# Editing a minibinder against a Vibrio anguillarum hydrolase

The target is an alpha/beta fold hydrolase from Vibrio anguillarum.

Target sequence: MEGVVVEKSKMGEIVYLLYCKKESVNNPLVIICHGWNNDKYEGSNLALNLALQGYSVICFDADKHGERDDSNAQNVSSHSSFIKRMTGVIKQNSDDINTLIDHYQEDIRIDRSRIAVVGISMGAMSTFYSLTQNQLIKVAVPILGSPDFVGLEKFANEHFHPQIRG

Starting minibinder: GLRRYEELTPEEAEEVDAAWRRFVRKPEASFERYFREVDEIGREGNDDDERAMRAFARLSRELAEAYARELAAVAEVASRPN

Folding the sequences together gives this model.
């Protein structure tokens, strides 16, 4: 069966994984934003399933997370400190999403007219924010802790529509 | 149950697409207000947990309300019988 390949790359400070089928051409792009205290591997199962469905999928480490961890990002002593740091991460993730999209504008594996962002928890906030900041993003799918799994197959088959079933 | 998007008629698919387009347009003001409030808390030198939590809860509620309204419209279309 056709296999998914995973490339690890770094672009500036952005450390990320690109999932796609071997010999991919003109795939829709999905960028996955992980949650607080997680890393680029949180979305691995979703990324593999989407790649098997013909998507190119990027999972990147959020600012101050994963390989970008500055050892202080998650060490907060108050709700105010947590909110301030998480807010900064949310904003930086939106900039990072823009950088990744720009980088792949001319890649033959990517259909630049079909770009989606999927976010988990904190990543869902970045997804919402990115939608307000980048017109190239056509679809945003927030995952706010619901155990709804209906969306995976629907999402893959409909190419970037929101979850319909809970 | 809910139908898949590809099972929708062209008219139903357009209703779903329109609901999504309505959702997409609204969060910017919510974020701008939220970012401003978080910056103000920081400038005051005041580590006010309750104010910070209220700002985040307000943002979360505004986003969830916008999303739920348009998602309900999508779910209504998708739940129609074939």
């Amino acid at each position: 069966m056709e296999g998914v390949v995973v490339e690890k790359s770094k672009m500036g400070e952005i450390v990320y994984l690109l999932y796609c089928k071997k010999e991919s051409v003109n795939n829709p792009l999905v960028i996955i934003c992980h949650g607080w205290n997680n890393d680029k591997y949180e979305g691995s199962n979703l990324a593999l399933n989407l790649a098997l469905q013909g998507y190119s999928v990027i999972c990147f480490d959020a600012d101050k997370h994963g390989e970008r961890d500055d050892s202080n990002a998650q060490n907060v002593s108050s709700h105010s400190s947590f909110i301030k740091r998480m807010t900064g991460v949310i904003k930086q993730n939106s900039d990072d999403i823009n950088t990744l999209i720009d980088h792949y504008q001319e890649d033959i594996r990517i259909d630049r007219s079909r770009i989606a962002v999927v976010g988990i928890s904190m990543g869902a906030m970045s997804t919402f924010y990115s939608l307000t900041q980048n017109q190239l993003i056509k679809v945003a799918v927030p995952i706010l802790g619901s155990p709804d799994f209906v969306g995976l197959e629907k999402f893959a088959n409909e190419h970037f529509h929101p979850q319909i079933r809970g | 149950g809910l139908r898949r998007y590809e099972e929708l008629t062209p008219e139903e698919a357009e209703e779903v697409d329109a609901a999504w387009r309505r959702f997409v347009r609204k969060p910017e003001a919510s974020f701008e207000r939220y970012f401003r409030e978080v910056d103000e808390i920081g400038r005051e030198g005041n580590d006010d947990d309750e104010r910070a939590m209220r700002a985040f809860a307000r943002l979360s509620r505004e986003l969830a309300e916008a999303y739920a309204r348009e998602l309900a419209a999508v779910a209504e279309v998708a739940s129609r019988p074939n």

All structures and binding effects described here are computed predictions, and none has been measured.

## Helix 1 and its flanking loops

The first mutant carries D17Y, in helix 1 of the binder, and its predicted affinity is about unchanged. D17 has no steady contact with the target, whereas the larger tyrosine rests against target K138 in a shifted pose. An added contact need not be a gain, and the starting design remains the parent sequence.

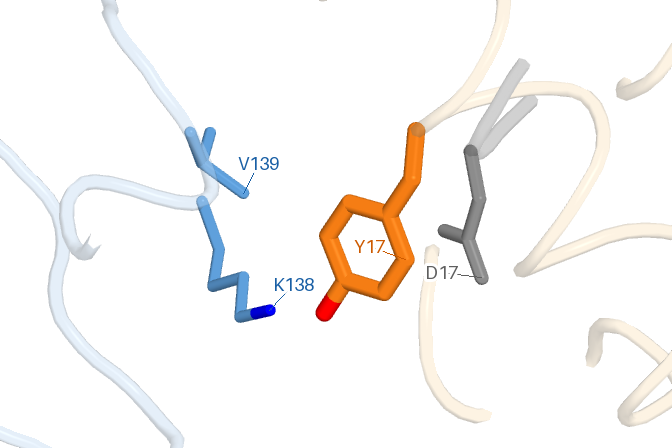
D17Y near target K138 and V139, with the old binder laid onto the new pose (old side chain gray, new one orange, target residues blue). Throughout, dashed lines are the polar contacts of just the one model drawn; a bond that most other predictions lack is treated as absent in the text.

F31I, further along helix 1, ranks worse. Both side chains pack against target F128 and Y129, so the list of partners does not explain the drop. A flat ring may fit these aromatic residues better than a branched isoleucine does.

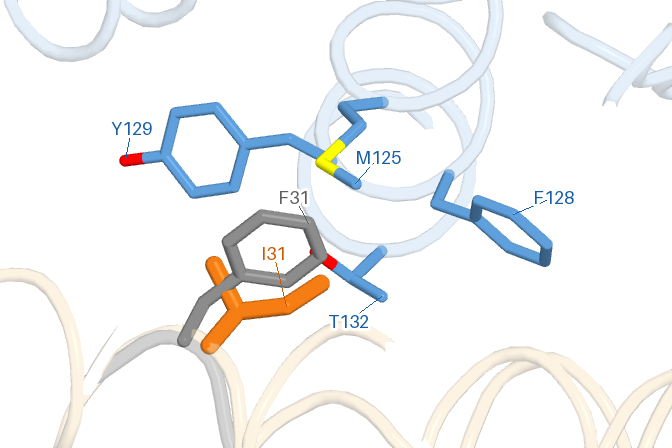
F31I with target M125, F128, Y129 and T132.

Pairing F31I with D47I ranks far worse than the parent sequence. D47, in the loop between the binder's helices, hydrogen-bonds to target S78 and S80, which isoleucine's side chain cannot do. This mutant has no reliable predicted pose, so its contacts cannot be read. Since F31I alone costs less, D47I seems to add to the damage.

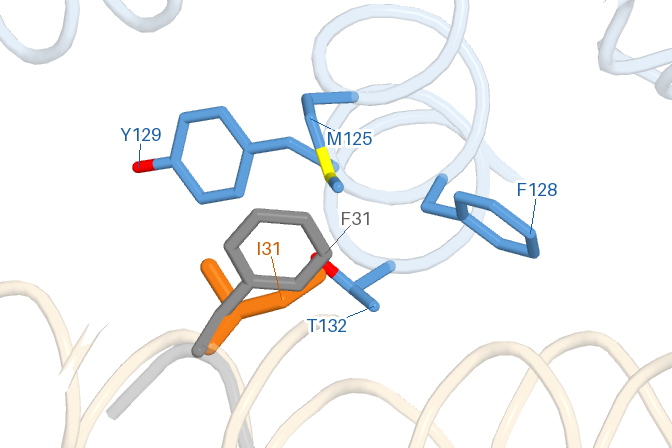
F31I in the double mutant, with target M125, F128, Y129 and T132.

Predicted affinity is lower with E6L and G42W together. In the N-terminal loop, L6 reaches target Y55, where E6 had no steady partner. In helix 1, G42 only grazes target K84, while W42 lies against I83, K84 and T87.

The pose shifts, and binder R3, W20 and V24 gain contacts with target Q53, L131 and T132, respectively. However, binder V38 leaves target K84 and T87, and binder D47 loses its bond to target S78. The bulky tryptophan may displace its neighbours, but the two edits are not tested separately.

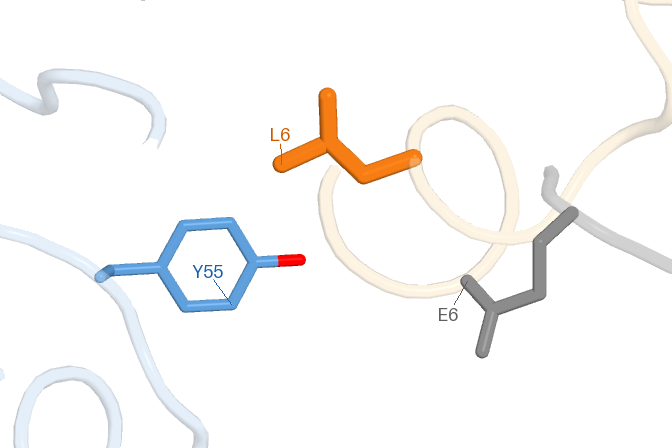
E6L beside target Y55, with the old binder laid onto the new pose.

The mutant combining E6D and W20R ranks better. Neither acid at position 6 holds a steady target contact. In helix 1, W20 hydrogen-bonds to the backbone of target K138 and packs on V139, while R20 only brushes them in a shifted pose. These contacts do not explain the gain, and neither edit can be credited alone. Both are carried forward in the new parent sequence.

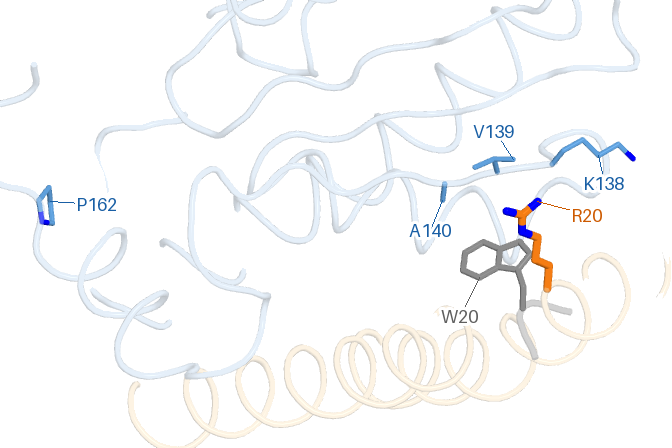
W20R with target K138, V139, A140 and P162.

## Helix 2 and the facing helix 1 positions

G42D with A52M leaves predicted affinity about where it was. D42 packs against target K84 and forms a salt bridge with it. In helix 2, A52 sits against target S80 and I83, and the longer methionine also reaches K84. Meanwhile, binder V38 loses target T87, and binder D49 loses its hydrogen bond to the backbone of target H79. Gains and losses may cancel, and neither edit is kept.

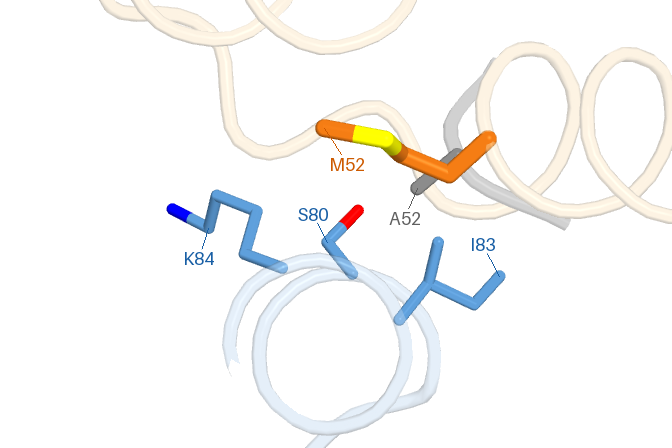
A52M in the double mutant, with target S80, I83 and K84.

F56V, also in helix 2, ranks level with the parent sequence. The phenylalanine lies against target M86, M125 and L152, whereas the smaller valine meets I83 instead, and binder L63 loses target M125. Giving up this much hydrophobic packing might be expected to hurt, and the contacts do not show why it is tolerated. F56 stays.

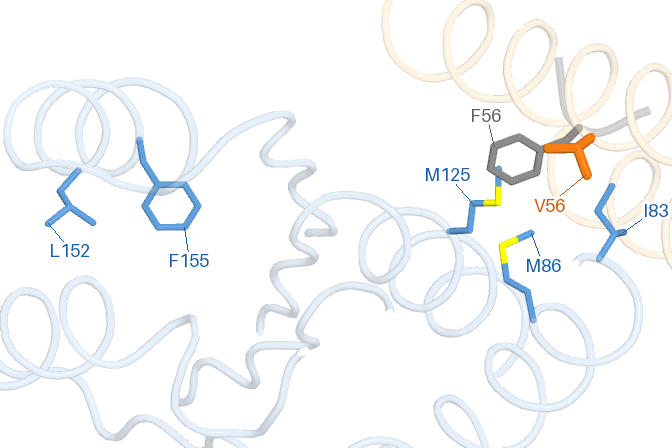
F56V with target I83, M86, M125, L152 and F155.

On its own, A52M makes no real difference to predicted affinity. Methionine again adds target K84 to alanine's partners, S80 and I83. The pose shifts and binder V38 again parts from target T87, so the longer side chain appears to trade one contact for another.

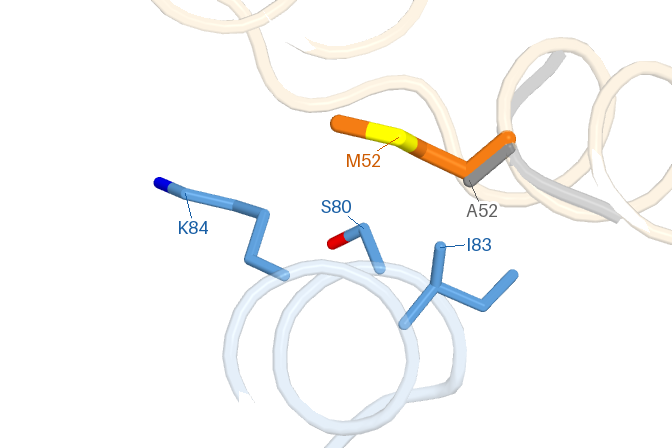
A52M with target S80, I83 and K84, with the old binder laid onto the new pose.

The helix 2 edit A57S ranks about the same as the parent sequence. Although the pose shifts, neither alanine nor serine keeps a steady contact, so the added hydroxyl seems to have nothing on the target to work with.

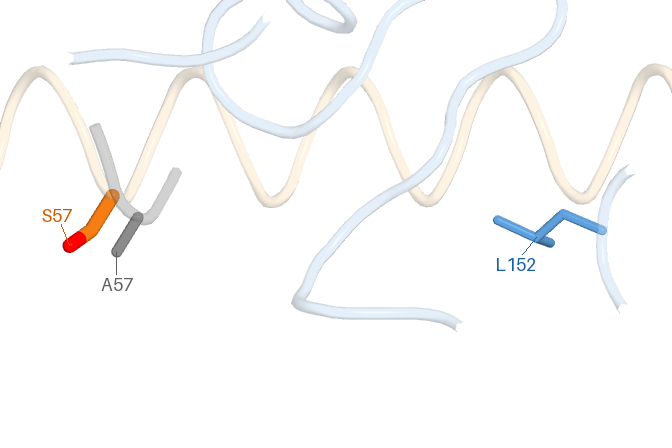
A57S near target L152.

With F23L in helix 1, predicted affinity holds steady. F23 packs against target F128 and L131, while leucine makes no lasting contact in the shifted pose. Compare binder F31, which also touches target F128: replacing that ring has a cost even though its partners are retained. The parent sequence is unchanged.

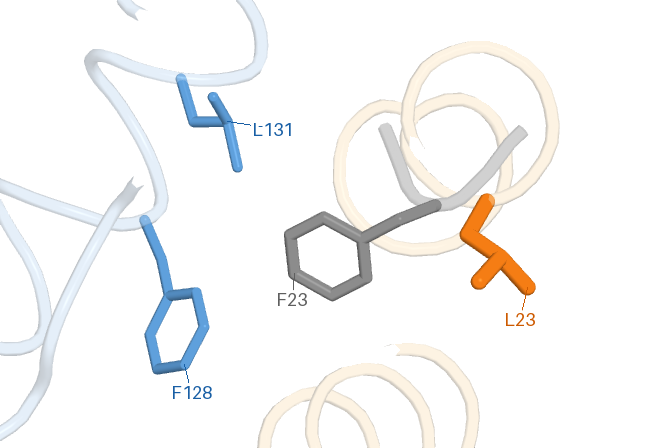
F23L with target F128 and L131.

## Around target S80, K84 and T87

Combining F35W and D47L gives a mutant that ranks worse. In helix 1, tryptophan keeps phenylalanine's partners, target T87, K91 and Y129. In the loop, leucine gives up the hydrogen bond from D47 to target S80 and only skims S78, S80 and S81. The larger ring may fit poorly, or a hydrophobic side chain may be out of place among serines, but this pair cannot tell us which.

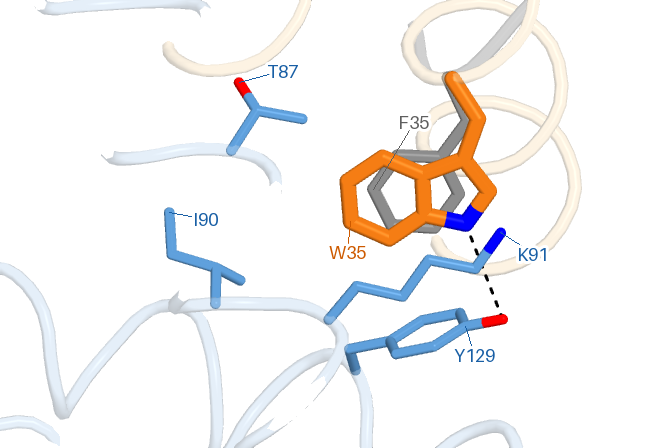
F35W with target T87, I90, K91 and Y129.

D47E leaves the ranking essentially unchanged. Glutamate also loses the bond to target S80 and, in a shifted pose, only skims the same serines. That bond therefore looks dispensable. Both mutants with a hydrophobic residue at 47 rank worse, which suggests that polarity or charge matters more, although each includes a second edit.

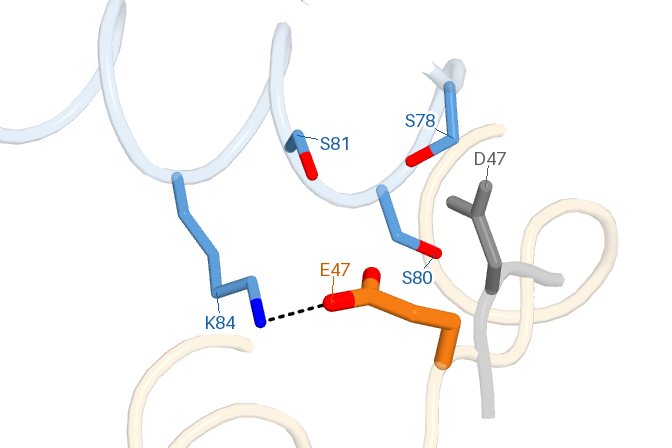
D47E with target S78, S80, S81 and K84.

Predicted affinity is also about the same for G42D alone. Where glycine hardly reaches target K84, aspartate packs against it and forms a salt bridge. Such charge pairs often yield little on a protein surface, since both groups already interact well with water. The edit is not kept.

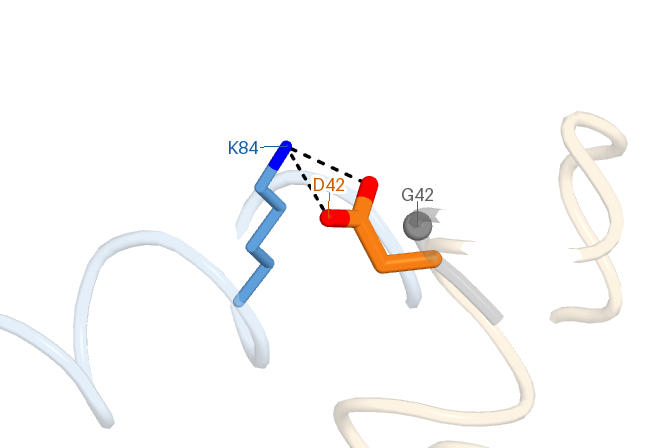
G42D beside target K84.

For V38D with D49T, predicted affinity is far lower. In helix 1, D38 keeps valine's contacts with target K84 and T87 and adds a salt bridge to K84. In helix 2, T49 still packs on target H79 but lacks the hydrogen bonds that D49 makes to the backbone of H79 and S80 and to the S80 side chain. The pose shifts, and binder A52 loses target I83.

An aspartate is well suited to accepting hydrogen bonds near the start of a target helix, so losing D49 is a plausible cause. So is placing a charge where valine was packed, and the two effects are not separated.

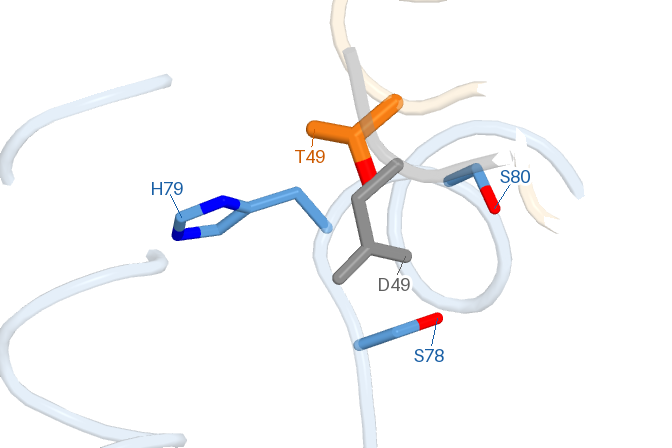
D49T with target S78, H79 and S80.

## Near target T132, and the N-terminal loop

P27N, in helix 1, ranks far better. Proline only just touches target T132, and asparagine only just touches F128 and T132, so direct contacts do not account for the gain. The pose shifts, and removing proline's backbone constraint may let helix 1 settle more favorably against the target. This mutant becomes the parent sequence.

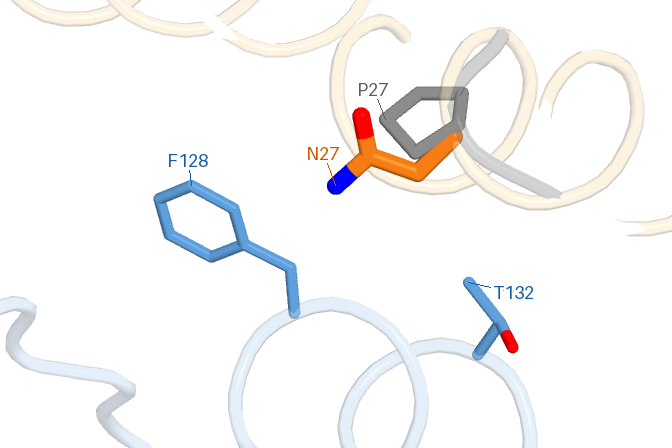
P27N with target F128 and T132.

At the next position, E28P makes predicted affinity far lower. Both residues pack on target T132, but the pose shifts and binder V24 loses its own contact with that threonine. Proline has no backbone amide hydrogen to donate within a helix, so it probably distorts this stretch.

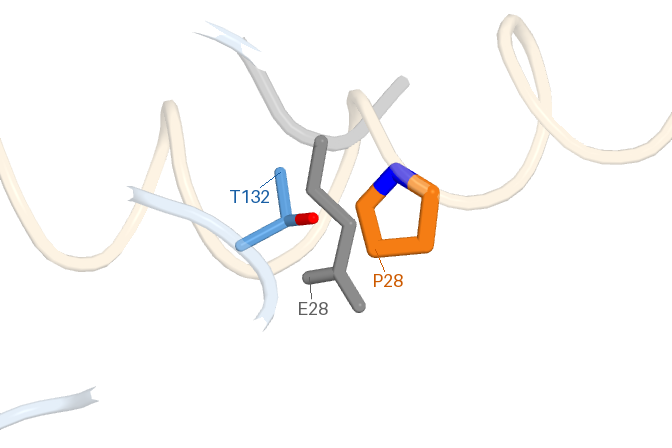
E28P beside target T132.

R3K, in the N-terminal loop, ranks alongside the parent sequence. The edit preserves the positive charge, and neither side chain has a steady target contact. It is not carried forward.

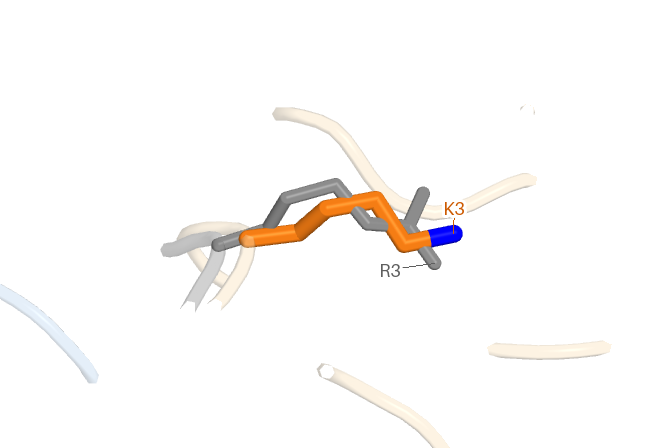
R3K, with the old binder laid onto the new pose and no target residue close enough to draw.

## What this target wants from a binder

The best design carries E6D, W20R and P27N. It ranks far better than the start, and its interface is predicted with confidence. In this model, binder R20 hydrogen-bonds to the backbone of target K138.

Final minibinder: GLRRYDELTPEEAEEVDAARRRFVRKNEASFERYFREVDEIGREGNDDDERAMRAFARLSRELAEAYARELAAVAEVASRPN

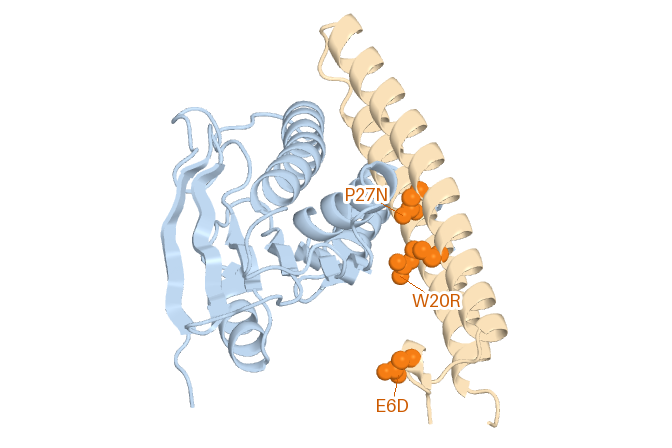
The final complex, with the target pale blue, the binder pale orange and side chains that differ from the start as orange spheres.

The predictions favor a broad hydrophobic face. On helix 1, F31 meets target F128 and Y129, and is preferred to isoleucine. Binder F23 and V24 cover target L131, while Y34, F35 and V38 gather around target T87, with Y34 donating or accepting a hydrogen bond. On helix 2, A52, M53, F56, L59, L63 and Y67 span target I83, M125 and F128. Smaller hydrophobic residues are tolerated at binder positions 23 and 56.

Against target S78, H79 and S80, the predictions favor an acidic residue at binder position 47 and, less certainly, keeping aspartate at 49 together with valine at 38. The clearest lesson from single edits is to avoid proline in this part of helix 1: asparagine is strongly preferred at 27, and glutamate at 28. Extra contacts from Y17, D42 or M52 bring no predicted benefit, and bulk at 42 or hydrophobic residues at 47 call for caution, though these appear only in paired edits.